The target was uroporphyrinogen-III synthase from Methanomassiliicoccales.

Target sequence: MKKVVAIIGPSERWMPLCREHRQLADFVCASPLRAEPNDDSNFSLFLIDMFSGRFDVLVATCPTAIEALVTMAKRRKMLDRAKEAMGRAELVVIGDRTAQSAQRHGLKVSSIAPESTTEALVQHLGSQARRGTVALLRSDQGSKRLVEDLKATGWKVEDVPVYSLLLDEGEDMQDIMERLDRGDIDALVFPTPAHTQAFLVQLEERSGEDEALSLLEGLTIAAMGQETRERLEAYGIEVNVVPEKAEPSALLRKLMGHLDV

Starting minibinder sequence: RRRRRRRRFFRRRFRDELRRLRRQARRFMRRLRRFIRQLRRDDDDDGEDLFFVHSLVVNFFKQFFRRRRRIIRRFRREFLD

Here is the predicted structure of the unmutated complex.
């Protein structure tokens, strides 16, 4: 009777929001990706550089980068010193969620770059009168173009992959795949291009390319924004729902309206 | 002949990986010496600073030797194959 909506994203972020709609649909969540902190010698080099005052600016591109940095600093029993050193530099974060993550951990945020596009960050740092060295605290999947564009504005750039995005083939994802095989899913929600790509890779590995597309026929497909929509459409999947704002609440509300519930 | 070519390839890769690892250690030591000089200028509580420097060194070389062991282990496996 109720529609079944599968969210291809982390349960911790999505399930609280899904509860607001539980009378209208059943929700299952699984992320095809997990973030693994890169606690390695590169992080050691970043730390000694930061403690030495090498960086004028630290950029955290997402909440996961903040969490990875804090996790690794805690494991090394250096969190208090790391926070002090970060306070001596200018901490720039991309977006309000990243700012909230930083503030939750007691990190002083110097500025919030508008929107989470690479062009906005380049413009933000490029508008500053002084130049120096910036460390990018981000995933190992970050665009090299961002590094090149920042260098073109006169910044020295240290690209610090504080976490890796790894495929996660856990039980929750297996459950979604089994539900797809049985026809027990009415809608799929894709929050990012990376989650979309990882899901499609896993589906193809399981079922083959032609069968993967067949399994998705007839389903309502929701994408968080145009970049995710474009990734799905490039694969041959028609997208039915895209919210006006790239926010989970807006996406879920529009999806519920589309499903006529 | 294939075995001989394969051994030369693995030896070169092994040497290159060890060189990269040694370069990382040299970079770390340069940065550490710079940091120690900065701490001496501040004339702060040297006891806590010394412990902190020791922790940085211990953490780095823990990862360094772990990585070195992996390289050697992989070389032994591939060389004997």

All structures and outcomes described here were computed, and none was measured in an experiment.

The first variant carried E48D, in the binder's second helix, where E48 hydrogen-bonded through its backbone to the target's R81. The mutation was predicted to leave the binder about as potent as before. D48 kept the same bond, as might be expected of a contact that did not use the side chain. The starting design remained the running best.

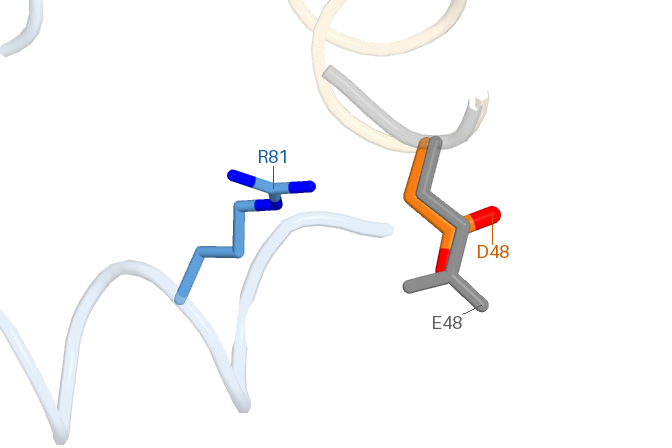
E48D beside the target's R81, with the old side chain in gray, the new one in orange and the target's residues in blue. In every panel, a dashed line is a polar contact in that particular model; the text counts only contacts that most of the models share.

F52E changed a second-helix phenylalanine that lay against the target's F51, M78 and R81. Judged against the running best, this variant's predicted hold was looser, and it was dropped. It could not be placed reliably on the target. Glutamate might in principle pair with R81, but the ring's cover of nonpolar F51 and M78 probably mattered more.

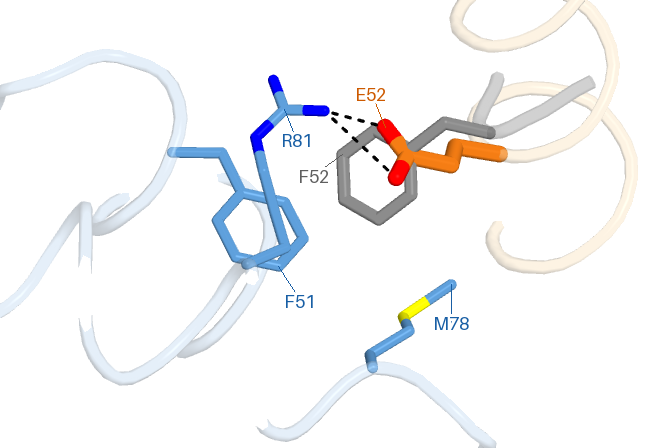
F52E with the target's F51, M78 and R81.

F35R+F52Q+S55E altered both helices. The binder's F35, in the first helix, rested on the target's I48 and F51; F52 covered F51, M78 and R81; and S55 only grazed M78. The variant was predicted to bind far less avidly than the running best and was set aside. No dependable binding geometry emerged. Putting polar groups over a hydrophobic patch was a plausible cause, although the mutations' separate shares were unknown.

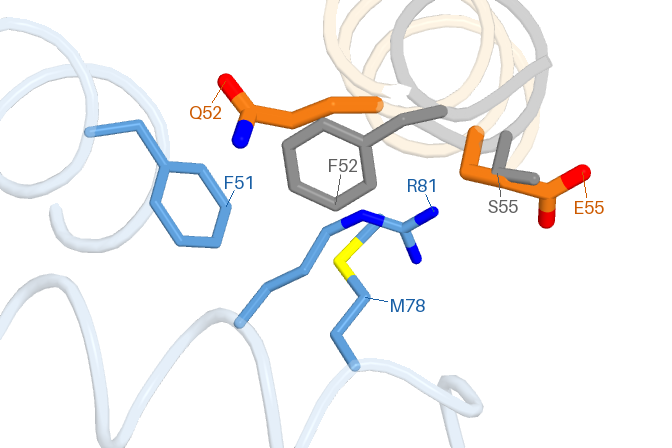
F52Q and S55E near the target's F51, M78 and R81.

F60H replaced a second-helix ring that sat on the target's S41 and S44. The computed affinity was lower than that of the running best, so F60 stayed. Histidine hardly reached either serine, and the binder's Q24 lost its hydrogen bond to S41, though its F28 gained contact with S44. Polar as the serines were, they seemed better served by a broad phenyl face than by a smaller, polar ring.

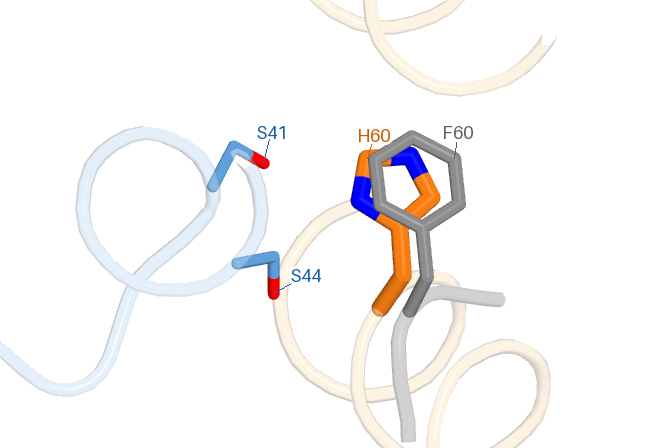
F60H with the target's S41 and S44.

Q24Y+F28T changed the first helix, where Q24 hydrogen-bonded to the target's S41 and N42, and F28 leaned on L45 and I48. In the model, the pair greatly weakened the interaction, and neither mutation was kept. The binder's position became uncertain. Threonine may have been too small to cover L45 and I48, or tyrosine too bulky for position 24.

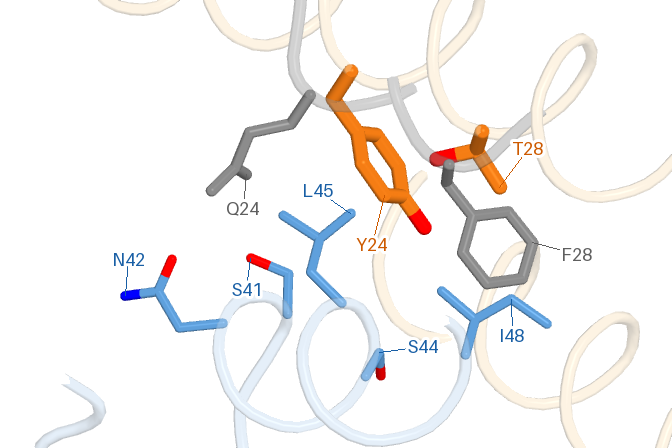
Q24Y+F28T, laid onto the earlier design's pose, with the target's S41, N42, S44, L45 and I48.

Q24T+N59T replaced the same glutamine, the partner of S41 and N42, along with a second-helix asparagine that lay against the target's R76. The pair rendered the binder more potent in the prediction, and this variant became the running best. T24 gave up the hydrogen bonds and settled against L45, while T59 only brushed S44 and R76. The binder's Q63 added hydrogen bonds to the target's D39, S44 and the backbone of S41. The compact threonines may have let the helices seat better, but neither could be credited alone.

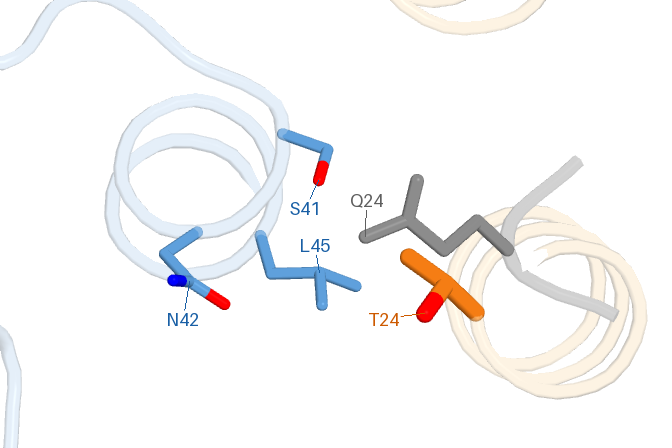
Q24T with the target's S41, N42 and L45.

L32H changed a first-helix leucine that scarcely met the target's I48. Against the running best, the modelled hold was firmer, and H32 was carried forward with both threonines. Histidine made fuller contact with I48, and the binder's Q63 came to rest on S41, although its L56 left M78. A flat ring may have suited the edge of the hydrophobic patch, but these small shifts explained the gain only partly.

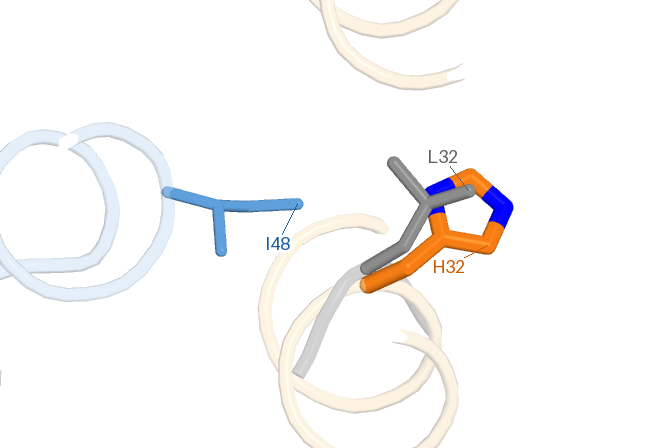
L32H beside the target's I48.

T59Q+F60H changed neighbors in the second helix: T59 lightly touched the target's S44 and R76, and F60 covered S41 and S44. The variant was expected to bind much less avidly than the running best and was discarded. Q59 lay along R76 and hydrogen-bonded to its backbone, but H60 retained only S44. The binder's Q63 lost its bonds to the D40 and S41 backbone, and its Q38 no longer pressed on S52. Given its earlier result alone, F60H was the likelier cause.

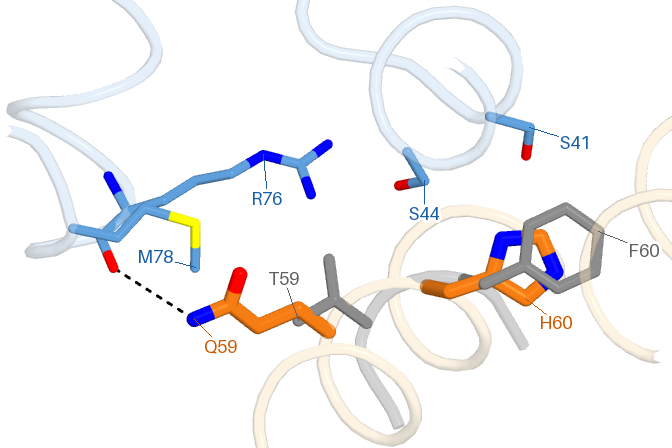
T59Q+F60H with the target's S41, S44, R76 and M78.

F52Y+F60I exchanged the ring on the target's F51, M78 and R81 and the ring on S41 and S44. Predicted affinity fell far below that of the running best, which stood unchanged. The model found no convincing arrangement for the complex. Tyrosine's hydroxyl may have fitted poorly, or branched isoleucine may have failed to replace a flat ring; the pair did not distinguish these possibilities.

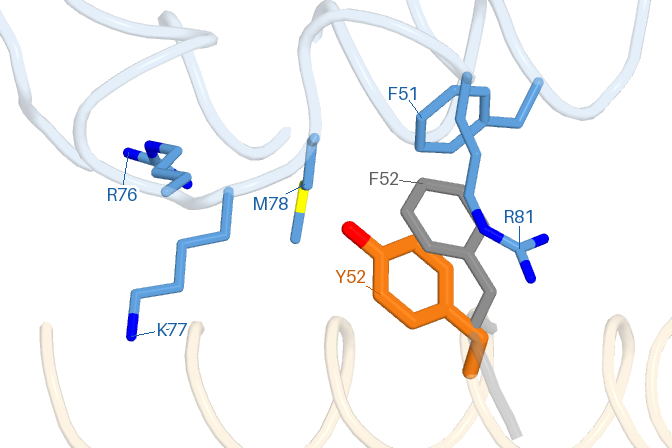
F52Y with the target's F51, R76, K77, M78 and R81.

Q63N shortened a second-helix glutamine that hydrogen-bonded to the backbone of the target's D39, D40 and S41 and to the side chains of D39 and S44, while also lying against D40 and S41. The mutation weakened the computed interaction and was not retained. N63 kept only the contact with D40, suggesting that the shorter amide could not reach the same partners. New contacts from the binder's T24 and F64 to S41, and from L56 to M78, evidently did not compensate.

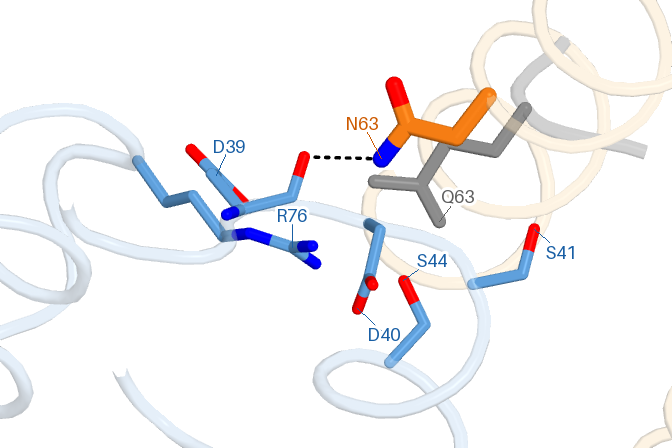
Q63N with the target's D39, D40, S41, S44 and R76.

H32N+F60H replaced the histidine on the target's I48 and the phenylalanine on S41 and S44. Together they were predicted to make the binder far less potent, and both were rejected. No trustworthy placement was found. The result fitted the earlier cost of F60H, and losing the ring against I48 may have added to it.

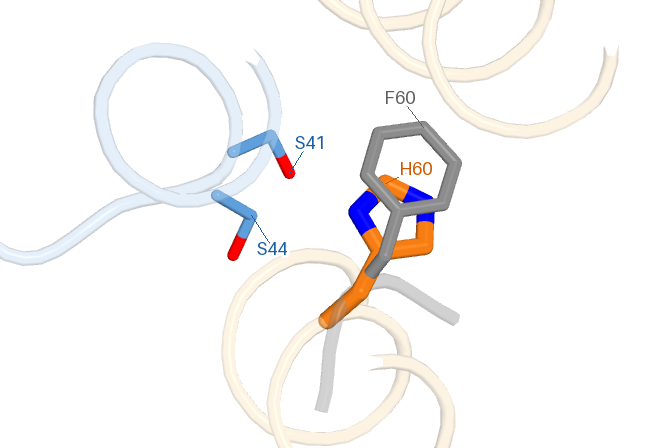
F60H near the target's S41 and S44.

I36V+F60H+Q63A combined a first-helix position that had no steady target contact with F60, on the serines, and Q63, bonded to the D39–S41 loop and S44. The predicted hold was looser than that of the running best, so none of the mutations was adopted. V36 stayed clear of the target, H60 touched only S44, and A63 only D40. The binder's T59 gained a hydrogen bond to R76, T24 met S41 and L56 met M78, while Q38 lost its packing on S52. Reduced contact around the loop probably outweighed the additions.

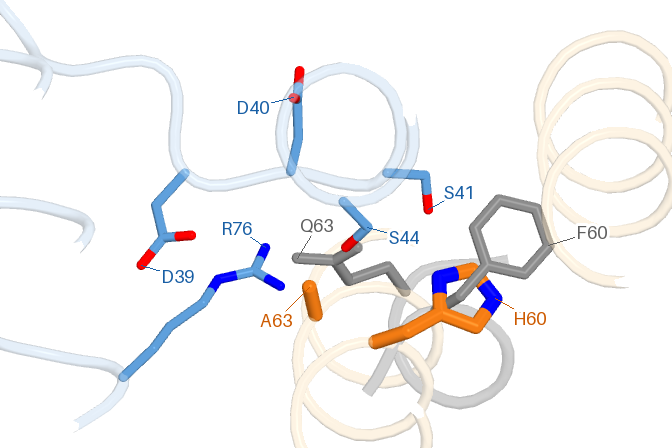
Q63A and F60H with the target's D39, D40, S41, S44 and R76.

Q63A+R67D+L80A removed the same loop-binding glutamine and changed two second-helix residues that had no lasting target contact. This variant was predicted to bind more avidly and became the running best. A63 rested on the target's D40 and S41, while D67 lay against D40 and hydrogen-bonded to both the backbone and side chain of S41. A80 remained out of contact. The binder's T24 met S41 and bonded to N42, L56 regained M78, and Q38 lost its packing on S52. Aspartate, a good acceptor for backbone NH and hydroxyl groups, plausibly took over the hold on the loop, with alanine leaving it room. No variant isolated that contribution.

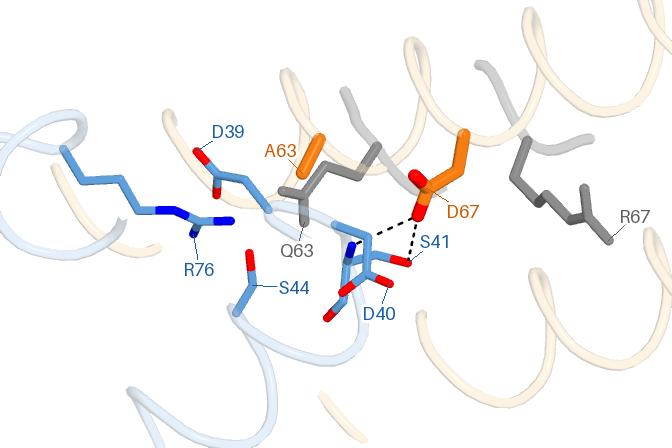
Q63A and R67D with the target's D39, D40, S41, S44 and R76.

T59Q was then made alone, at a threonine that by now lay on the target's M78. Computed affinity was about the same as that of the running best, and T59 stayed. Q59 exchanged M78 for contact with R76 and a hydrogen bond to its backbone, while the binder's T24 picked up L45. The apparently even trade supported F60H as the main liability in T59Q+F60H, although the background had since changed.

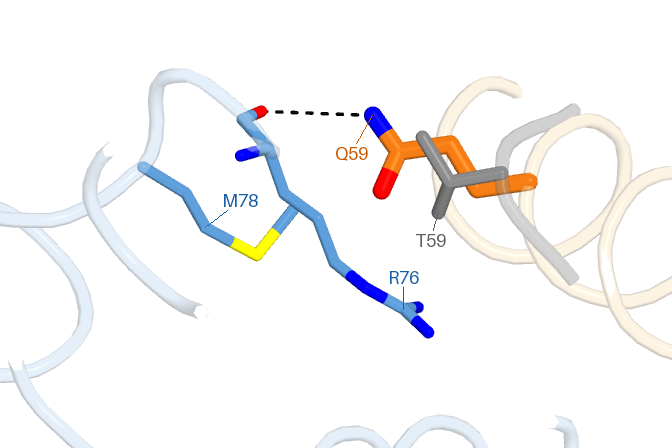
T59Q with the target's R76 and M78.

The best design overall carried Q24T+L32H+N59T+Q63A+R67D+L80A. It had a confidently modelled interface and was predicted to bind far better than the starting design.

Final sequence: RRRRRRRRFFRRRFRDELRRLRRTARRFMRRHRRFIRQLRRDDDDDGEDLFFVHSLVVTFFKAFFRDRRRIIRRFRREFAD

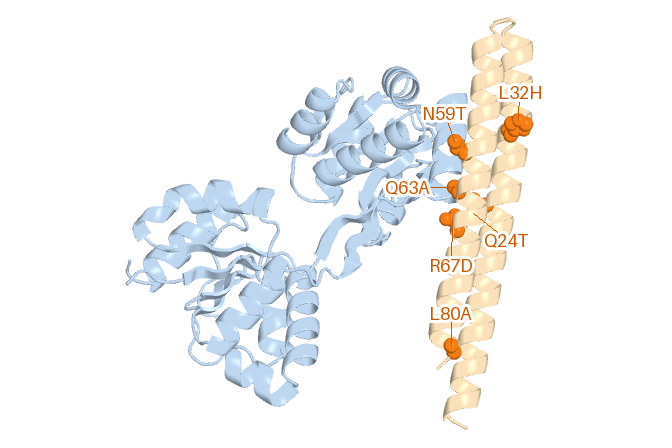
The final complex, with the target in pale blue, the binder in pale orange and the side chains that differ from the start as orange spheres.

The predictions favored a hydrophobic center, with the binder's F28, F35, F52 and L56 covering the target's L45, I48, F51 and M78, and F60 lying over S41 and S44. The evidence for phenylalanine was clearest at 52 and 60, where glutamate and histidine, respectively, were each unfavorable alone. F28 and F35 were replaced only in combinations, and L56 never was. Histidine was preferred to leucine at 32, although its I48 contact was not evident in the final model.

Around that center, the predictions favored threonine at 24, introduced together with T59, and a hydrogen-bonding partner for the target's D39–S41 loop: either Q63 or, better, D67 with A63. Position 59 accepted threonine or glutamine, and position 48 either acidic residue. Salt bridges from the binder's R27, R31 and D49 to the target's E158, D49 and R81, respectively, lined the final interface but went untested. The changes to avoid, by these predictions, were replacing the central phenylalanines, especially with polar residues, and shortening Q63 without supplying another side chain to bond to the loop.